Mutating an antibody against a bacterial glutaredoxin

The starting design was an antibody Fv that sat across a short helix of a bacterial glutaredoxin and the loops on either side. The structures and effects described here came from computation, so they are plausible predictions that no experiment has checked.

Target sequence: MRTLEIELFTSPGCPRCARLRTLVDAYAARARSGVHVCVVDVVAELDRAVELGVRATPALVVDGRLVLTGTPTPARLRSLLDERLGRSRGKRE

Starting design: VH: QVQLQQPGAELVKPGASVKLSCKASGYDFTSYLMHWVKQRPGRGLEWIGRILPKTGNIAYNEKFKSKATLTVDKPSSTAYMALSSLTSADSAVYYCARLISQSKSDSDYWGQGTTLTVSS VL: QAVVTQESALTTSPGETVTLTCRSSTGAVGDGNYANWVQEKPDHLFTGLIGGTSSRFPGVPARFSGSLIGDKAALTITGGQTEDEAIYFCALVTFFSYVFGGGTKLTVL

This is the structural model for those sequences.
């Protein structure tokens, strides 16, 4: 079982980014293991952010792919991350 | 060892178009944003836009959106900027630059600039 | 679009400390942007000094430092030297833009 890598792309002084961070941290805590979260400053990593297709902050990149932009509902965030965590654990439907 | 090579000068007539080149060497051309900057005497620097060669993703300064077109040729590691409908206001030195927002292991690199003269 | 304003000219002497400032028309520097600093010497020799408001690029002498002072970015040269005579541009950098100021001509006498 490998770790689901979550990167939260943020910009300076972004309240919506703080809100998404809280939701992602809560998700990682409930998962107990196999979820790694880091915060990425979009301006400090500008070239990579453009390469990943980030066009606004906050943005969520999971296992190197852009998954969403903005601040989703907690239920939508959980659904998106649960689907990807299932793939990372090698389960198929 | 990073180098950005630009022609020294271009002379063109009003109303024409020109395509300025910037040949990169000494680094992975496709992985870094290439920026274009205009400098007129006494007017400082103006950012024109940027392109990521790997994906072709472009951002323009709104002031230049109808004036400039950015392209790349990945095999030759060359960036291009086309300027259309030239007027005397387009006479300037134009730089290509690999600009880094923040990095301990990397720096900004600038071409020597192409002096564009628009004259009848 | 933001207008970035710098002092047009400053004079200092060798060994003195001088501070250049950079102001945005759209709000405080640091609110959704970073300030970068670049030095221009004759003939069109550009050298990046500071990125991310306060991070020196590799090889830049320690006498150059970047900071925020109030709602402005600042470039401080501590113990300035004669070779520091140059034009200094700041740029405000966001995800979408790179906006230069008019430049400050620093004279070292």
């Amino acid at each position: 079982m490998r770790t689901l890598e979550i990167e939260l792309f943020t910009s300076p002084g972004c309240p919506r980014c703080a809100r998404l961070r809280t939701l992602v941290d809560a998700y990682a805590a409930r998962a107990r293991s196999g979820v790694h979260v880091c915060v990425v400053d979009v301006v400090a990593e500008l070239d990579r952010a453009v390469e990943l297709g980030v066009r606004a902050t906050p943005a969520l990149v999971v296992d190197g792919r852009l998954v969403l932009t903005g601040t989703p509902t907690p239920a939508r965030l959980r659904s998106l991350l649960d689907e990807r965590l299932g793939r990372s654990r090698g389960k198929r439907e | 060892q990073v180098q950005l090579q630009q022609p020294g000068a271009e002379l063109v007539k009003p109303g024409a178009s020109v395509k300025l080149s910037c040949k990169a060497s000494g680094y992975d051309f496709t992985s870094y944003l290439m920026h274009w900057v205009k400098q007129r005497p006494g007017r400082g620097l103006e950012w024109i836009g940027r392109i990521l060669p790997k994906t072709g993703n472009i951002a323009y300064n709104e002031k230049f959106k109808s004036k400039a077109t950015l392209t790349v040729d990945k095999p030759s590691s060359t960036a291009y900027m086309a300027l259309s409908s030239l007027t005397s206001a387009d006479s300037a030195v134009y730089y290509c630059a690999r600009l880094i927002s923040q990095s301990k292991s990397d720096s900004d690199y600038w071409g020597q600039g192409t002096t564009l003269t628009v004259s009848s | 679009q933001a207008v970035v304003t710098q002092e047009s000219a400053l004079t200092t002497s060798p060994g003195e400390t001088v501070t250049l400032t950079c102001r945005s028309s759209t709000g405080a520097v640091g609110d959704g942007n970073y300030a970068n600093w670049v030095q221009e010497k004759p003939d069109h020799l550009f050298t990046g000094l500071i990125g991310g408001t306060s991070s020196r690029f590799p090889g830049v002498p320690a006498r150059f430092s970047g900071s925020l002072i109030g709602d402005k970015a600042a470039l401080t040269i501590t113990g300035g030297q004669t070779e520091d005579e140059a034009i200094y541009f700041c740029a405000l950098v966001t995800f979408f833009s790179y906006v230069f100021g008019g430049g400050t001509k620093l004279t070292v006498l």

Numbering runs sequentially along each chain. Antibody residues are marked heavy or light, and all others belong to the target.

Heavy L33 lay against L46, D47 and V50 on the helix. Heavy L52 and N57 also covered V50, and heavy K54 formed a salt bridge with E51. Heavy S101 hydrogen-bonded to the V43 backbone, and light Y34 to D41. Light F95 rested among V42, L46, V50, V54 and R55.

The first mutant, heavy L52->A / light F95->D / light F96->Y, was predicted to destabilize the complex severely. It yielded no reliable pose. Alanine probably left V50 less covered, and aspartate brought charge to a largely hydrophobic patch, but the effects could not be separated.

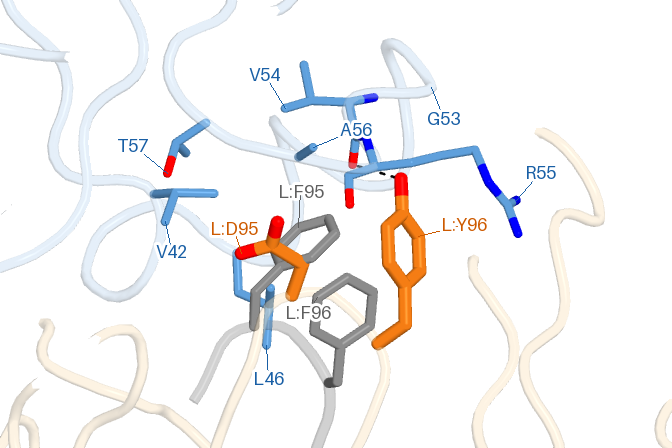
Light F95->D / light F96->Y near target V42, L46 and R55, with old side chains gray, new ones orange and target residues blue. These views use one predicted model apiece and draw its polar contacts as dashes; a bond that most other predictions lack is treated as absent in the text.

With heavy L33->S / light F96->V, computed binding went down, and the model could not place the antibody with confidence. Light F96 had only grazed R55, so the likelier cause was trading the leucine on the helix for a small polar residue.

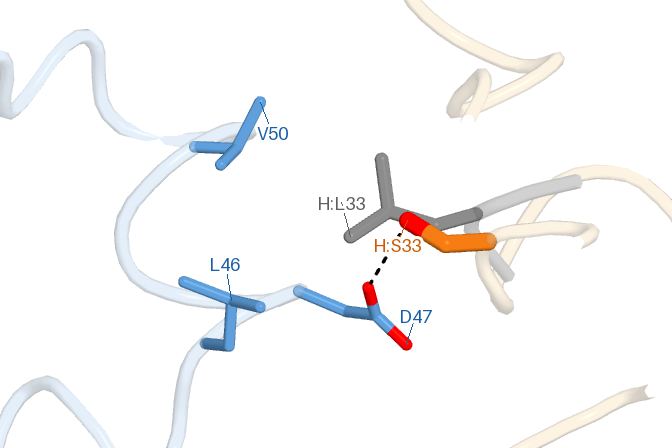
Heavy L33->S with target L46, D47 and V50.

Heavy N57->S / light Y34->F / light F95->D was predicted to be very damaging. Again there was no dependable pose. Aspartate at light 95 was a recurring suspect, although phenylalanine at light 34 also lacked the hydroxyl that had bonded to D41.

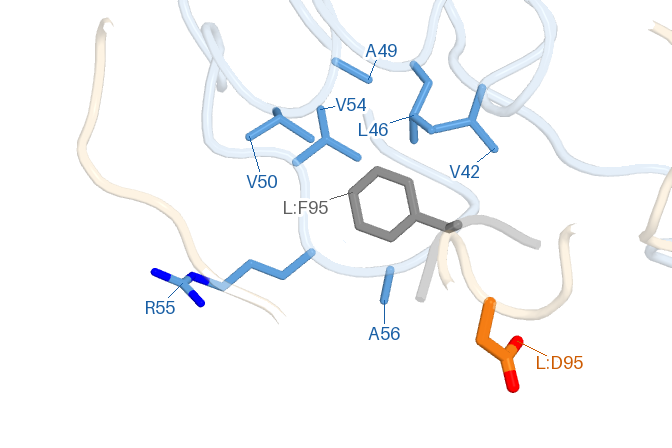
Light F95->D, laid onto the parent's pose, near target V42, L46 and V54.

Computed binding fell steeply for heavy L52->R / heavy N57->Y / light F95->M. All the replaced residues had touched V50, and the new ones may have crowded it. With the pose uncertain, methionine could not be judged alone.

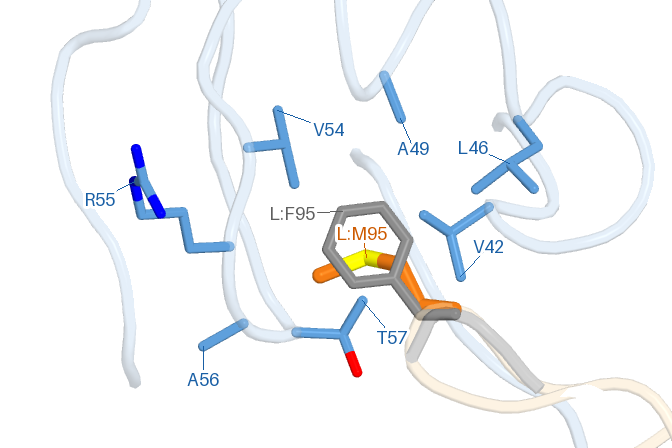
Light F95->M near target V42, L46 and V54.

Heavy Y32->K / light Y34->K / light F96->I was predicted to stabilize the complex, and became the parent. Light K34 kept the packing on P12 and V43 and replaced the hydrogen bond to D41 with a salt bridge, a plausible source of the gain. Heavy K32 only brushed D47, and light I96 made no lasting contact. Heavy S101 picked up A44, while heavy L33 lost a backbone hydrogen bond to D47.

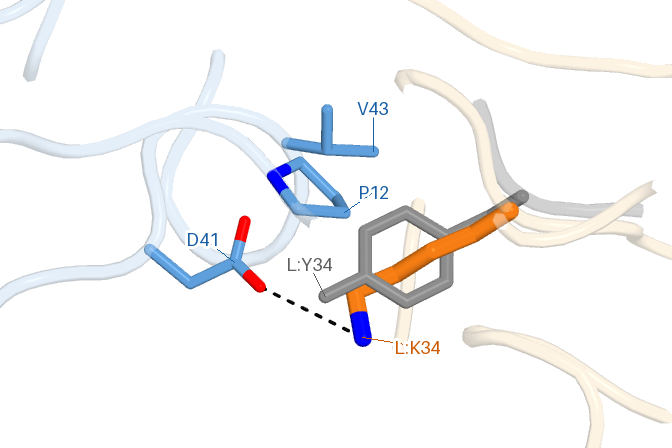
Light Y34->K with target P12, D41 and V43.

Light F95->L, on its own, was predicted to be strongly advantageous and was carried forward. Leucine kept V42, L46, V54 and R55 and added A56, suggesting that a compact, branched side chain fitted this patch better than a flat ring. Elsewhere, heavy K32 formed a salt bridge with D47, heavy L33 regained its backbone bond, and heavy R50 met V50.

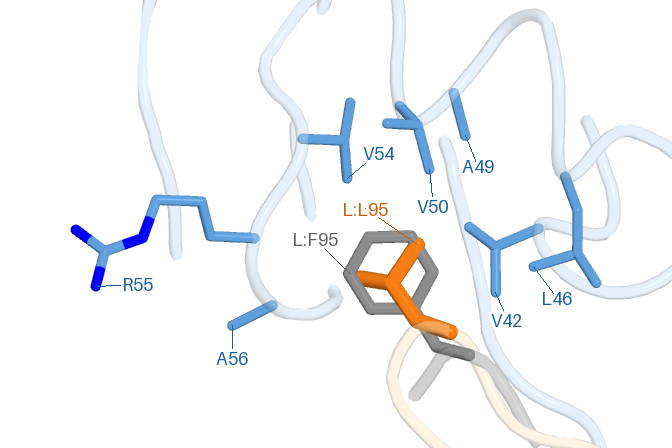
Light F95->L among target V42, L46, V54, R55 and A56.

Heavy S101->T left computed binding about level, so the parent stayed. Threonine kept the hydrogen bond to the V43 backbone and reached L46, but gave up the bond serine now made to A44. The heavy K32 and L33 bonds to D47 also went, perhaps offsetting the extra packing.

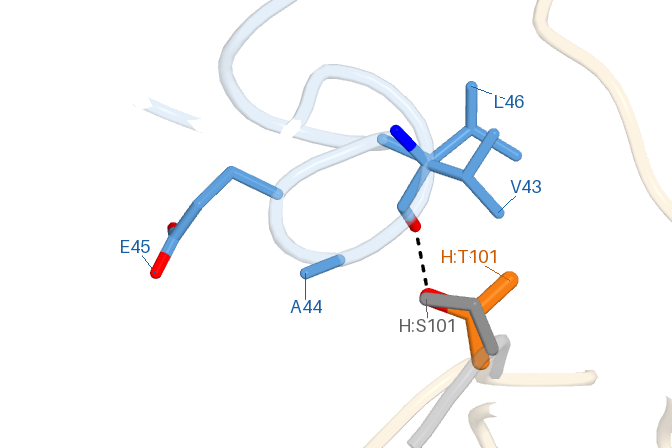
Heavy S101->T beside target V43, A44 and L46.

For heavy L33->K, the prediction was a large destabilization. Lysine formed a salt bridge with D47 but no longer packed on L46, and the pose shifted. Heavy K32 and K54 lost their salt bridges, and despite new hydrogen bonds to R55, heavy R50 came close to that like charge. Hydrophobic cover of the helix apparently mattered more here than an ion pair.

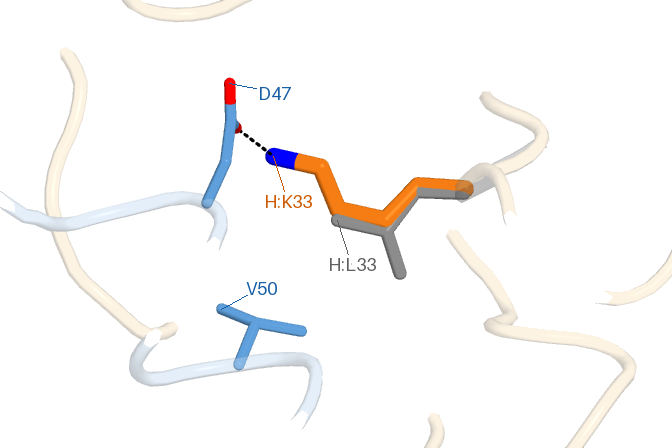
Heavy L33->K with target D47 and V50, the parent laid onto the new pose.

Heavy N57->L / light G30->V lowered computed binding. Leucine lay on V50 as asparagine had, and valine skimmed P12 but no longer G13. The heavy K32 and L33 bonds to D47 disappeared, as did the heavy R50 contact with V50, but these contacts did not clearly explain the decline.

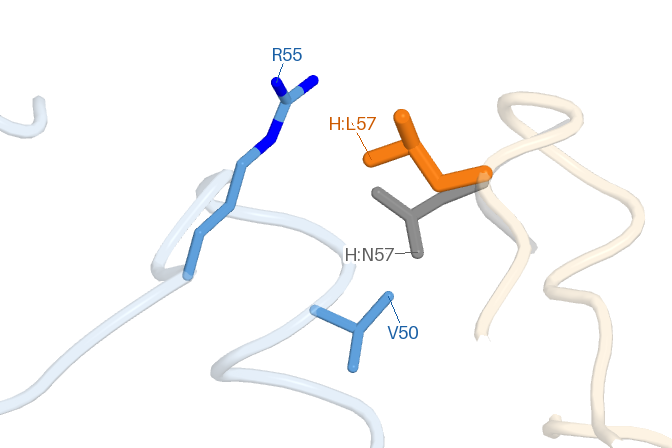
Heavy N57->L near target V50 and R55.

Computed binding went up with heavy N57->H / light Y98->W, which became the new parent. Histidine stayed on V50 while also packing against R55 and hydrogen-bonding to it. Tryptophan reached L46, where tyrosine had made no stable contact, and heavy S101 touched L46 too. Either mutation could have driven the gain. The contacts lost in the preceding mutant vanished here as well, so they were probably not decisive.

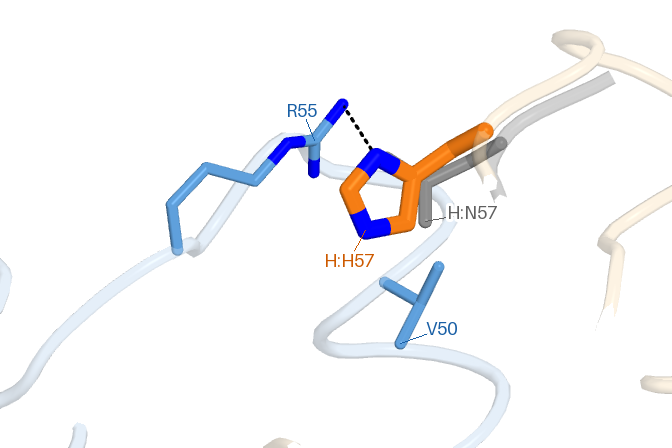
Heavy N57->H with target V50 and R55.

Heavy H57->E / light V93->F / light W98->I was predicted to be damaging. Glutamate did form a salt bridge with R55, but phenylalanine only skimmed V43, where valine had packed, and isoleucine fell short of L46. The lost packing may have outweighed the charge pair.

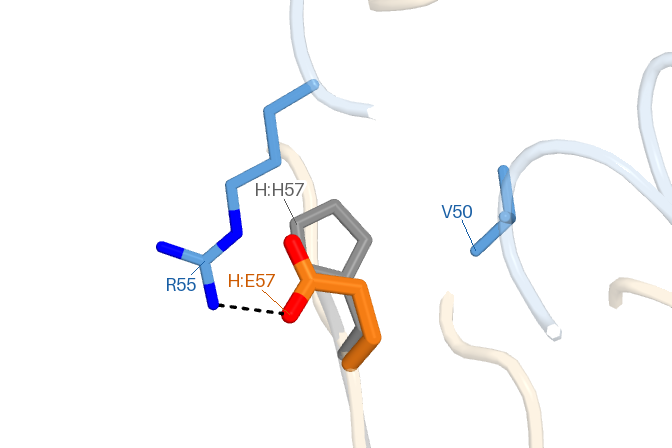
Heavy H57->E with target V50 and R55.

Heavy S101->L / light L95->G was predicted to destabilize the complex greatly, and left no trustworthy pose. It removed both the hydroxyl suited to the V43 backbone and the leucine lying against V42 and V54. Either loss might have been enough.

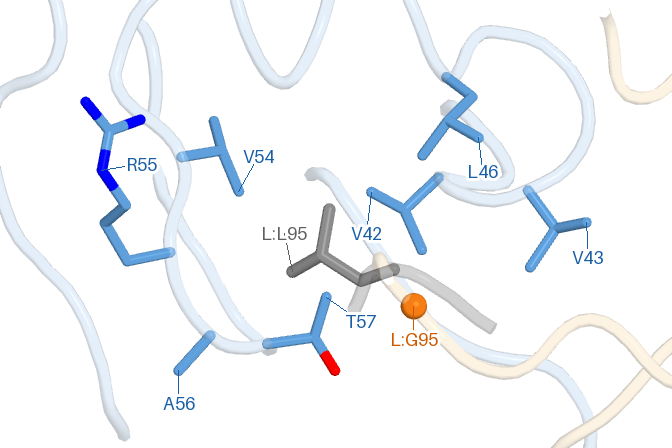
Light L95->G, laid onto the parent's pose, near target V42, V54 and A56.

Heavy T55->I was predicted to be tolerated, without gain, and was not kept. Isoleucine packed on E51, which threonine had hardly reached, and the heavy L33 backbone bond returned. Nonpolar contact with a charged residue seemed to offer little.

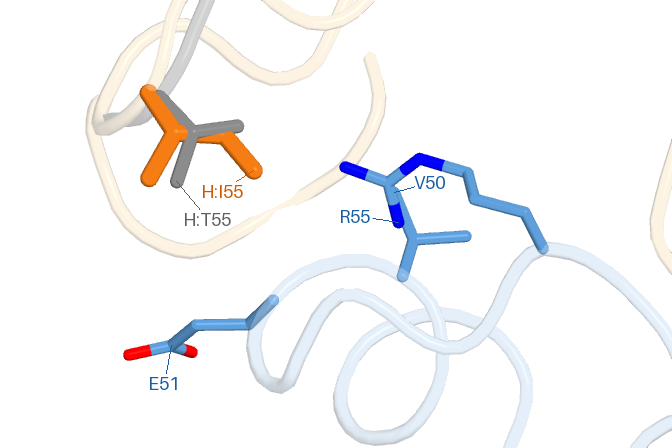
Heavy T55->I near target V50, E51 and R55.

With heavy I100->V / heavy Q102->L, computed binding hardly moved, and the parent remained. Heavy 100 made no persistent contact either way, and leucine lay on A44 just as glutamine had. The heavy L33 backbone bond reappeared, again without evident benefit.

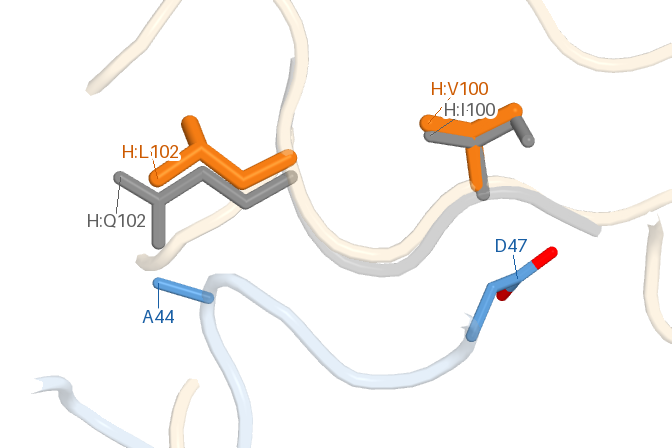
Heavy I100->V / heavy Q102->L near target A44 and D47.

Heavy R50->N was predicted to be neutral and was not adopted. Arginine had only grazed L46 and V50, so losing those contacts presumably cost little.

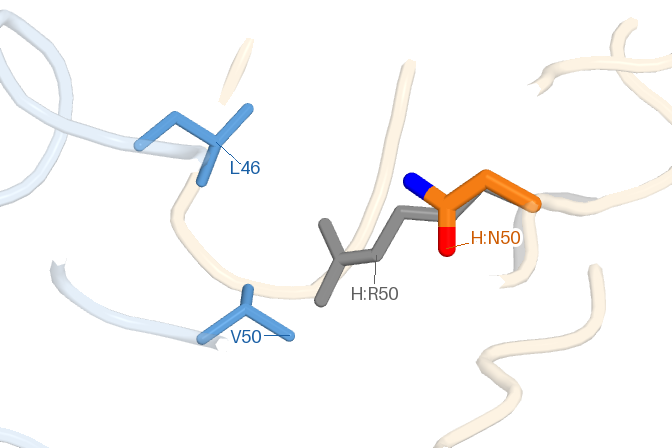
Heavy R50->N near target L46 and V50.

The best design therefore carried heavy Y32->K / heavy N57->H / light Y34->K / light F95->L / light F96->I / light Y98->W. Its predicted binding was far above that of the start, with a confidently modelled interface that also included a backbone hydrogen bond between light G32 and P12.

Final design: VH: QVQLQQPGAELVKPGASVKLSCKASGYDFTSKLMHWVKQRPGRGLEWIGRILPKTGHIAYNEKFKSKATLTVDKPSSTAYMALSSLTSADSAVYYCARLISQSKSDSDYWGQGTTLTVSS VL: QAVVTQESALTTSPGETVTLTCRSSTGAVGDGNKANWVQEKPDHLFTGLIGGTSSRFPGVPARFSGSLIGDKAALTITGGQTEDEAIYFCALVTLISWVFGGGTKLTVL

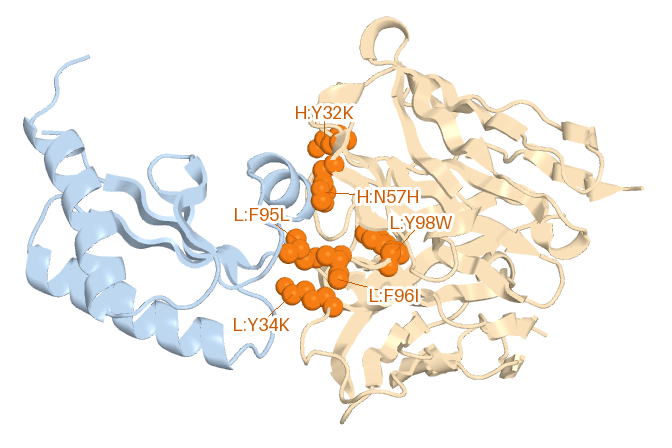
The final complex, target pale blue and antibody pale orange, with side chains that differ from the start as orange spheres.

The predictions favored a hydrophobic center that covered V42, V43, L46, V50 and V54. The best-supported choices were leucine at light 95 and at heavy 33, each backed by a single-mutation comparison. Heavy L52, light V93 and light W98 completed that cover, though they were only varied in combinations.

Around this center, the predictions favored polar partners: lysine at light 34 for D41, lysine at heavy 54 for E51, histidine at heavy 57 for R55, and a small hydroxyl residue at heavy 101 for the V43 backbone. Heavy 50, 55, 100 and 102 tolerated the changes tried. The moves to avoid were putting charged or very small residues in place of the central leucines, and gaining a salt bridge at the expense of hydrophobic packing.